Q: The target is an Arc family DNA-binding protein from Stenotrophomonas maltophilia, with this sequence: MNDRHQTKPYPLRMSDELRARLEEEAKGMGRSLNAEILARLEASLTPVVERDFQKDFLGDMIFGSFQDEEDQALGDLDRTSVEGMVAWLRLVDAYREKRKQLESMVDEAWAIYQQEKADKEAAKKRKSTKATKVK

The starting design is a 74-residue minibinder: SRRSREFRARARRMSAAERRREIIRLSVRGFELLHEIGEAYEEQGPAAAGTPKVIRELRDLNEAVGNIVFASLL

Computed backbone of the complex, before any changes:
Amino acid sequence: MNDRHQTKPYPLRMSDELRARLEEEAKGMGRSLNAEILARLEASLTPVVERDFQKDFLGDMIFGSFQDEEDQALGDLDRTSVEGMVAWLRLVDAYREKRKQLESMVDEAWAIYQQEKADKEAAKKRKSTKATKVK
Amino acid sequence: SRRSREFRARARRMSAAERRREIIRLSVRGFELLHEIGEAYEEQGPAAAGTPKVIRELRDLNEAVGNIVFASLL
Repeated sequence: MNDRHQTKPYPLRMSDELRARLEEEAKGMGRSLNAEILARLEASLTPVVERDFQKDFLGDMIFGSFQDEEDQALGDLDRTSVEGMVAWLRLVDAYREKRKQLESMVDEAWAIYQQEKADKEAAKKRKSTKATKVK
Repeated sequence: SRRSREFRARARRMSAAERRREIIRLSVRGFELLHEIGEAYEEQGPAAAGTPKVIRELRDLNEAVGNIVFASLL
């Protein structure tokens, strides 16, 4: 076997703890230790997926403003009376429900945005294919 | 501000279904703006990304979403 043109192994020294952690992860993934290490190195050199940052950034912007409004509204209520405590609890539940609804809407918007991109790409392919098939 | 008050007044007249659709529409637009920022950054560098105009549009979008959500009992 001629190995002169194959990549030589690089001797990598690692602590017993790091090796054990990587071996456990590799076992969970059903692959060799070498494959686990390579996958993690390749992932670390790959830029973080831009679409994940888009979703997280928009969410942080929108929900940051919400948290400020929620904190202010709840802080204005008097909780030293039964009536005030009941009002506070109702408002907490209302904000929790609105937050869930907004999270669902942002998630739905993300799915719509991704589908619109896919549809535009598919439409480009159909127009290109149709143009080449016209007789 | 003036634009915020106008949006909130308009949002108070919206049904729950209209509010949901508008929040989704605004959020889709937000993802489009963030994509444009990323493309400008890749093509022209950091100075082209996040121009004052784009930042104002993102800020206005966030304000519009807040006005719609808080137009009801809040």

Where do they meet?

A: The binder's second and fourth helices lie against two helical stretches of the target, roughly Gln54 to Glu69 and Tyr95 to Glu116, where hydrophobic side chains are interspersed with polar and charged ones. All structures and outcomes here are a model's predictions, plausible but never checked by experiment.

Q: With the starting design as the baseline, what does Ile24Met do?

A: Ile24, in binder helix 2, rests against the target's Met105, Glu108 and Ala109. The mutant is a far poorer predicted binder. The model cannot place it on the target with confidence, so its contacts are unknown. Possibly this spot needs isoleucine's compact, branched shape, which flexible methionine lacks.

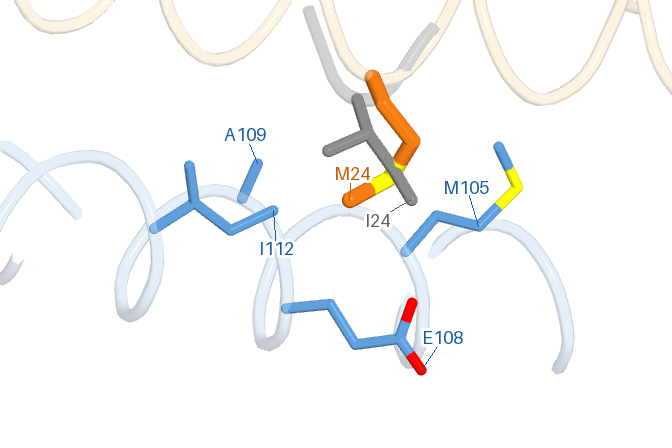
Ile24Met beside target Met105, Glu108, Ala109 and Ile112, with the old side chain gray, the new one orange and target residues blue. Each close-up shows one of several predicted models, with close polar atoms joined by dashes; some don't hold up in repeat predictions, and the text doesn't count them.

Q: What about Arg20Tyr, in the same helix?

A: The binder's Arg20 lies against target Met105 and forms a salt bridge with Glu108. The modelled interface deteriorates sharply. Tyrosine touches both residues and hydrogen bonds to Glu108, but binder Phe70 loses target Tyr95. The bulky, rigid ring may unsettle how the binder sits.

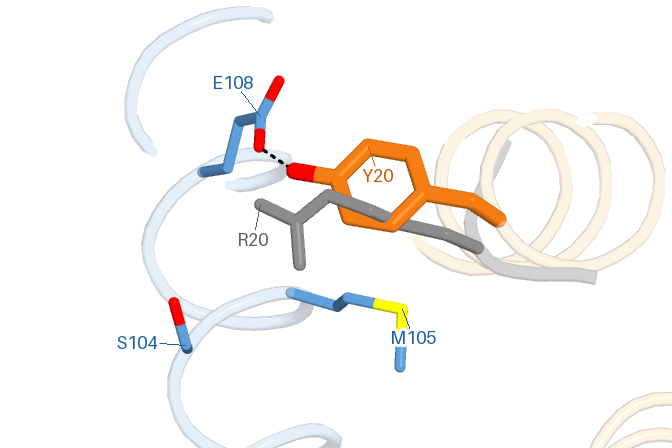
Arg20Tyr with target Ser104, Met105 and Glu108.

Q: And Ile24Leu?

A: This replaces the isoleucine on target Met105, Glu108 and Ala109 with its isomer, and the calculation disfavors it. Leucine reaches the same residues, so the contacts alone do not explain the loss. Together with methionine, it suggests that branching close to the backbone matters here.

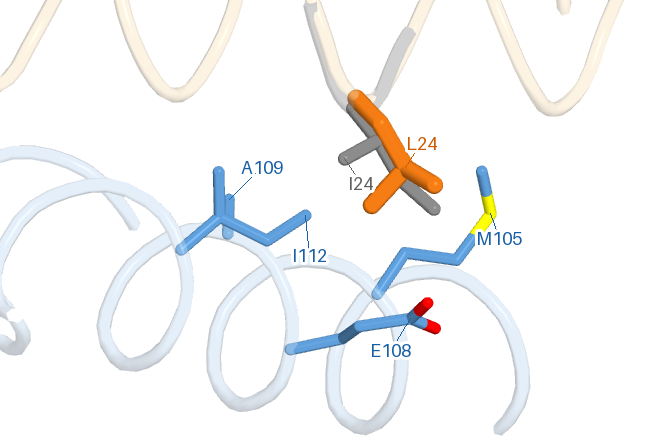
Ile24Leu with target Met105, Glu108, Ala109 and Ile112.

Q: How do Leu58Ile and Phe70Met fare together?

A: In binder helix 4, Leu58 touches target Met61, while Phe70 sits against Phe66, Glu69 and Tyr95. The double mutant is a much poorer predicted binder. Its pose shifts, and although Ile58 keeps Met61, Met70 retains only Glu69. Losing contact between aromatic rings is a plausible cause, but the trial cannot separate the two mutations.

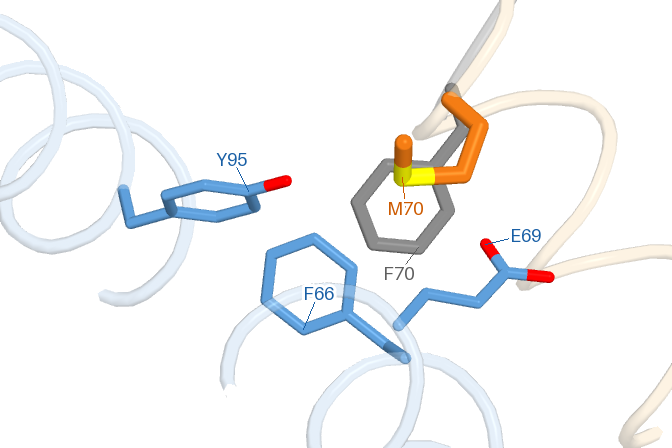
Phe70Met with target Phe66, Glu69 and Tyr95.

Q: What happens with Ser72Ala?

A: Ser72, near the end of binder helix 4, hydrogen bonds to target Lys98. The modelled interface improves, and Ser72Ala joins the baseline. Alanine only grazes Lys98, so that bond appears dispensable. Alanine's stronger preference for helices, and its lack of a hydroxyl to strip of water, may account for the gain.

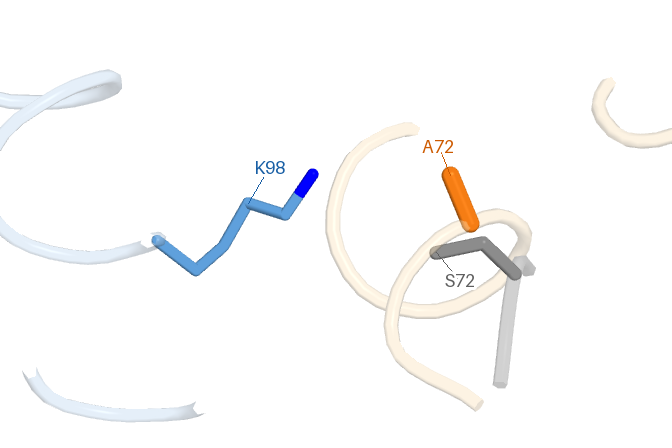
Ser72Ala with target Lys98.

Q: How does Leu61Thr compare with that baseline?

A: The binder's Leu61, also in helix 4, just brushes target Leu58 and Met61. The mutant is a poorer predicted binder. Threonine makes no lasting contact, though binder Asn62 gains a hydrogen bond to the backbone of target Ile62. A shorter, polar side chain probably covers this hydrophobic patch less well.

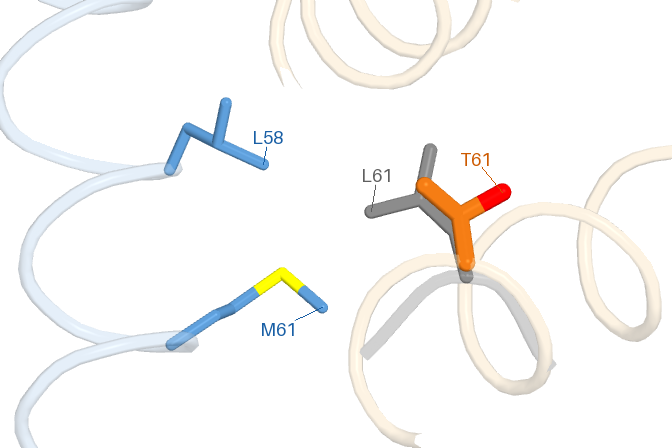
Leu61Thr with target Leu58 and Met61.

Q: What does His35Phe do?

A: His35, in binder helix 2, has only glancing contact with target Gln54 and Tyr113. The mutation is disfavored by the calculation. Phenylalanine skims those residues and Lys117 without settling against them. It may leave a hydrophobic ring exposed in polar surroundings.

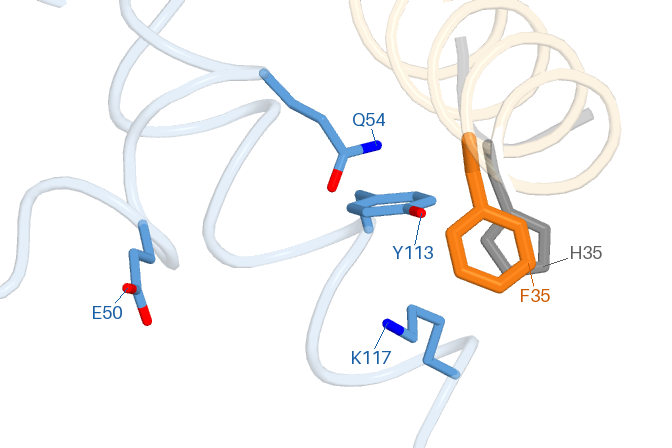
His35Phe with target Glu50, Gln54, Tyr113 and Lys117.

Q: And Ser27Ile with Glu42Lys?

A: Both are in binder helix 2. Ser27 is only just within reach of target Leu58, Ile62, Val106 and Ala109, and Glu42 has no stable contact. The pair gives a better predicted binder, and both are carried forward.

Ile27 nestles against target Ile62, Val106 and Ala109, while Lys42 makes no lasting contact. Binder Arg20 gains a hydrogen bond to target Ser104, and binder Val65 loses target Ile62. Filling a hydrophobic hollow is an appealing explanation. However, Glu42 lies near target Glu50 in the starting design, so relieving repulsion could also contribute, and neither mutation is tested alone.

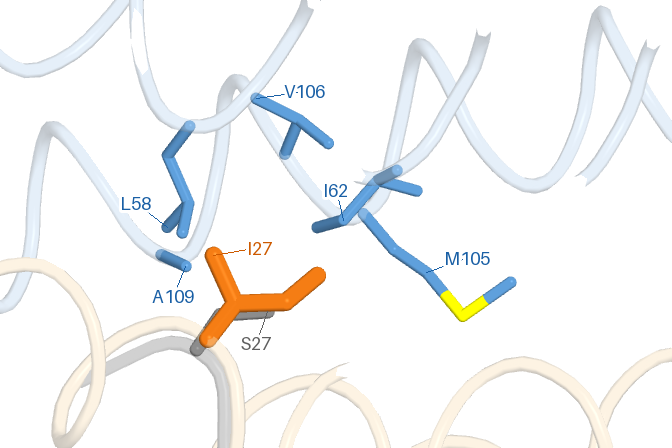
Ser27Ile with target Leu58, Ile62, Met105, Val106 and Ala109, the old binder overlaid on the new pose.

Q: What about Arg29Tyr?

A: Arg29, in binder helix 2, has no regular partner on the target. The calculation favors the mutation, which enters the baseline. Tyrosine has no partner either, but other contacts rearrange. Binder Ile27 gains target Met105, and binder Leu61 and Val65 settle onto target Met61. Binder Asn62 loses target Met61 and its hydrogen bond to Ser65, and binder Val69 leaves target Lys98. The effect seems indirect, perhaps a change in how the helices sit, and the contacts do not reveal its cause.

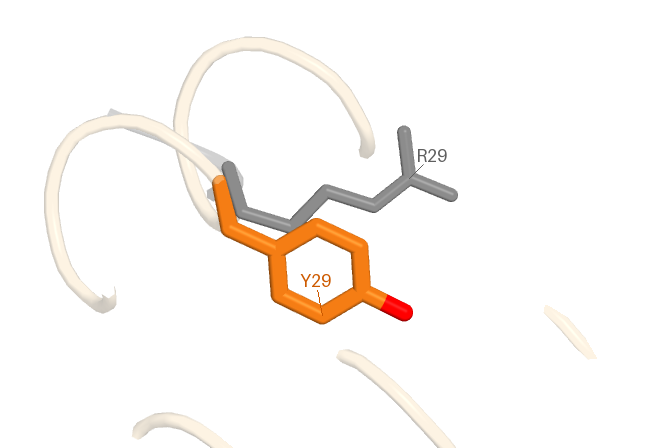
Arg29Tyr, with no target residue near enough to be drawn.

Q: How does Leu34Ile fare?

A: Leu34, in binder helix 2, lies on target Phe57 and Leu58. The modelled interface is essentially unchanged, so the baseline keeps leucine. Isoleucine holds both contacts and adds Gln54, suggesting that either hydrophobic shape can cover this patch.

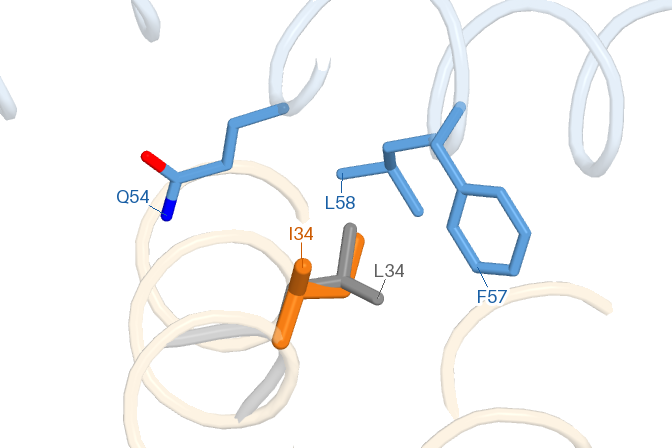
Leu34Ile with target Gln54, Phe57 and Leu58.

Q: And Arg20His?

A: The binder's Arg20 now hydrogen bonds to target Ser104, besides touching Met105 and pairing with Glu108. The mutant is about as good a predicted binder, and arginine stays. Histidine keeps Met105 and hydrogen bonds to Glu108, while binder Val28 gains target Tyr113. The salt bridge thus seems replaceable, and tyrosine's difficulty may lie in its larger ring, although that trial uses a different baseline.

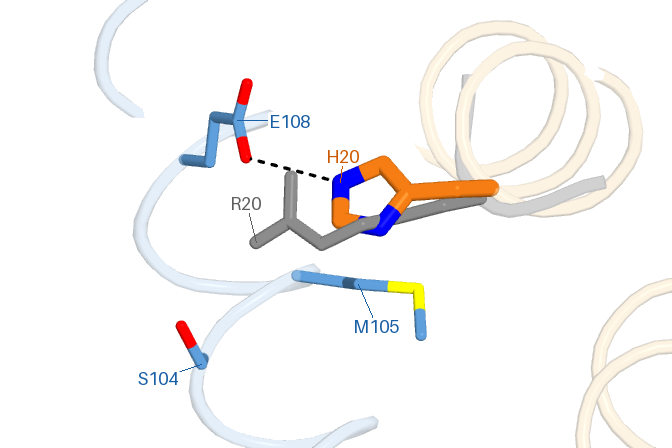
Arg20His with target Ser104, Met105 and Glu108.

Q: What comes of Leu34Gly with Ile68Leu?

A: The binder's Leu34 covers target Phe57 and Leu58, and its Ile68, in helix 4, meets target Ile62. The modelled interface deteriorates. Gly34 merely grazes Gln54, and Leu68 has no persistent contact. Binder Arg20, Ile27 and Leu61 also lose contacts, while others form, including a salt bridge from binder Arg8 to target Glu69. Lost hydrophobic coverage at either position could be responsible, as could glycine's tendency to weaken a helix.

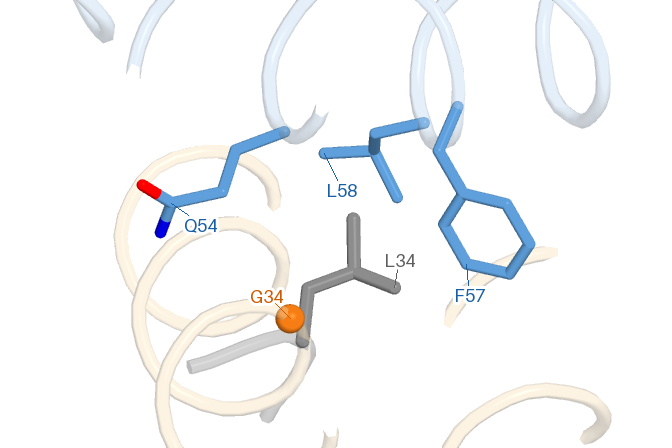
Leu34Gly with target Gln54, Phe57 and Leu58.

Q: And Arg20Gly with Val65Asn?

A: Binder Arg20 engages target Ser104, Met105 and Glu108, and binder Val65, in helix 4, rests on target Met61 and Ile62. The calculation has no clear preference, and the baseline stands. Gly20 hardly reaches Met105. Asn65 keeps valine's partners and adds hydrogen bonds to target Ser65 and the backbone of Ile62. Either both mutations matter little, or the new bonds offset the loss of arginine.

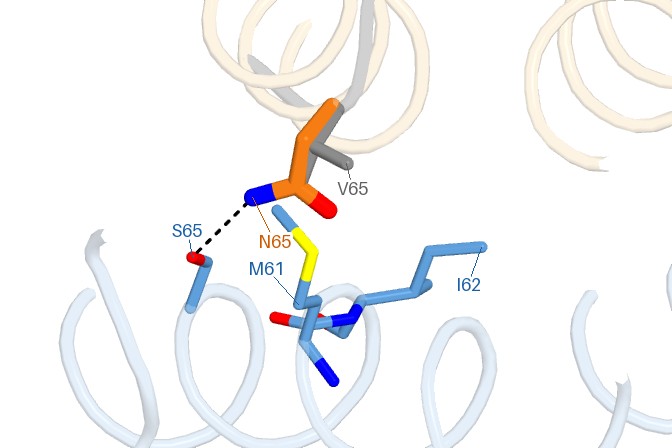
Val65Asn with target Met61, Ile62 and Ser65, the old binder overlaid on the new pose.

Q: What does Leu61Asn do?

A: In this baseline, binder Leu61 sits against target Met61. The result is a poorer predicted binder. Asparagine loses that contact, and binder Val65 and Ile68 come away from target Ile62, with Val65 also leaving Met61. New contacts from binder Arg8, Leu58 and Val69 apparently fail to compensate. As with threonine, a small polar residue seems ill suited to this hydrophobic surface.

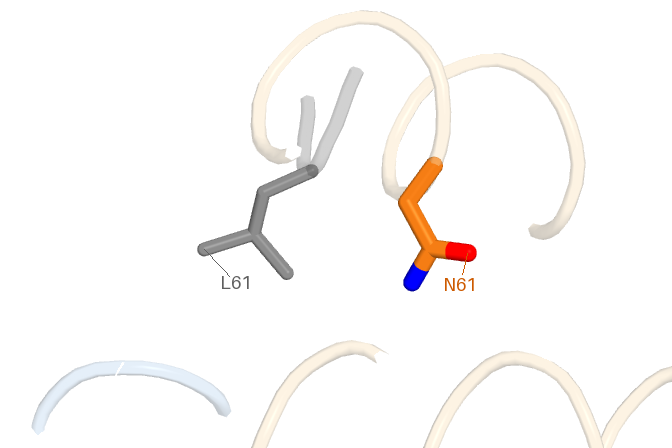
Leu61Asn, with the old binder overlaid on the new pose and no target residue near enough to be drawn.

Q: How about Glu32Asp?

A: Glu32, in binder helix 2, leans on target Tyr113, close to the similarly charged Glu116. The modelled interface neither improves nor deteriorates appreciably, so glutamate remains. Aspartate still touches Tyr113 and still lies near Glu116, so shortening the side chain probably leaves any repulsion in place.

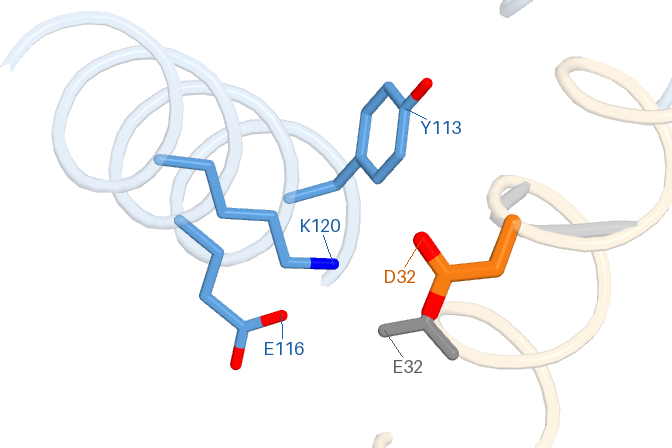
Glu32Asp with target Tyr113, Glu116 and Lys120.

Q: And Val69Ile with Leu73Met?

A: In binder helix 4, Val69 contacts target Ile62, Ser65 and Phe66, and Leu73 contacts target Phe66, Glu69, Tyr95 and Lys98. The pair is neither favored nor disfavored by the calculation, and is not kept. Ile69 adds target Glu69, while Met73 gives up Lys98. Both remain hydrophobic and stay on Phe66, which may be why little changes.

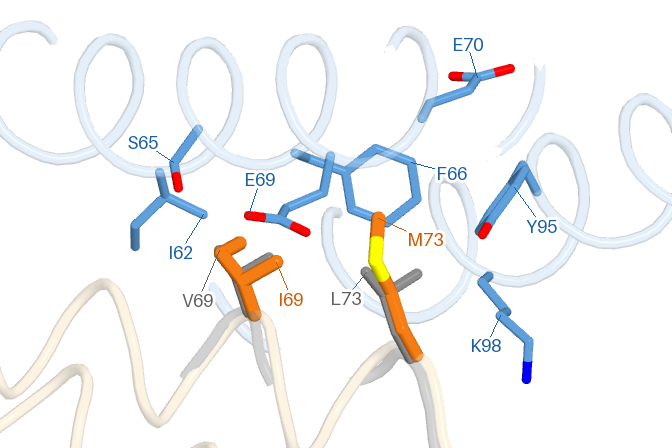
Val69Ile and Leu73Met with target Ile62, Ser65, Phe66, Glu69, Tyr95 and Lys98.

Q: Which design is best overall?

A: The one carrying Ser27Ile, Arg29Tyr, Glu42Lys and Ser72Ala. It is a far better predicted binder than the start, with a confidently modelled interface. Its sequence is: SRRSREFRARARRMSAAERRREIIRLIVYGFELLHEIGEAYKEQGPAAAGTPKVIRELRDLNEAVGNIVFAALL

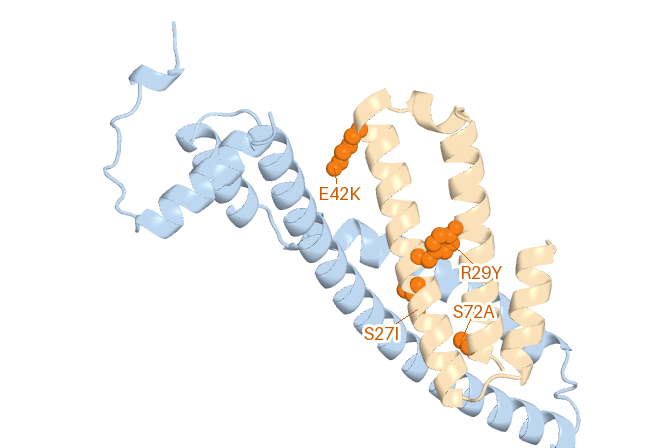
The whole final complex, with the target pale blue, the binder pale orange and side chains that differ from the start as orange spheres.

Q: What does this target want from a binder?

A: The predictions favor well-fitted hydrophobic side chains along both helices. In binder helix 2, they favor isoleucine at 24, against target Met105 and Ala109, and leucine or isoleucine at 34, over target Phe57 and Leu58. Binder Ile27 fills the space by target Ile62 and Val106, though its benefit is seen only alongside Lys42. Binder Phe31 spans both target stretches, from Gln54 to Tyr113, but is never varied.

In binder helix 4, they favor leucine at 61, on target Met61, and alanine at 72, which ends up against target Leu102. Hydrophobic residues at 68, 69 and 73 cover target Ile62, Phe66 and Tyr95. Away from the interface, tyrosine is preferred to arginine at binder position 29. Polar contacts look more negotiable, including the salt bridge from binder Arg20.

The calculation argues against methionine or leucine at binder position 24, tyrosine at 20, phenylalanine at 35 and small polar residues at 61. It also disfavors Leu58Ile with Phe70Met, and Leu34Gly with Ile68Leu, each judged only as a pair.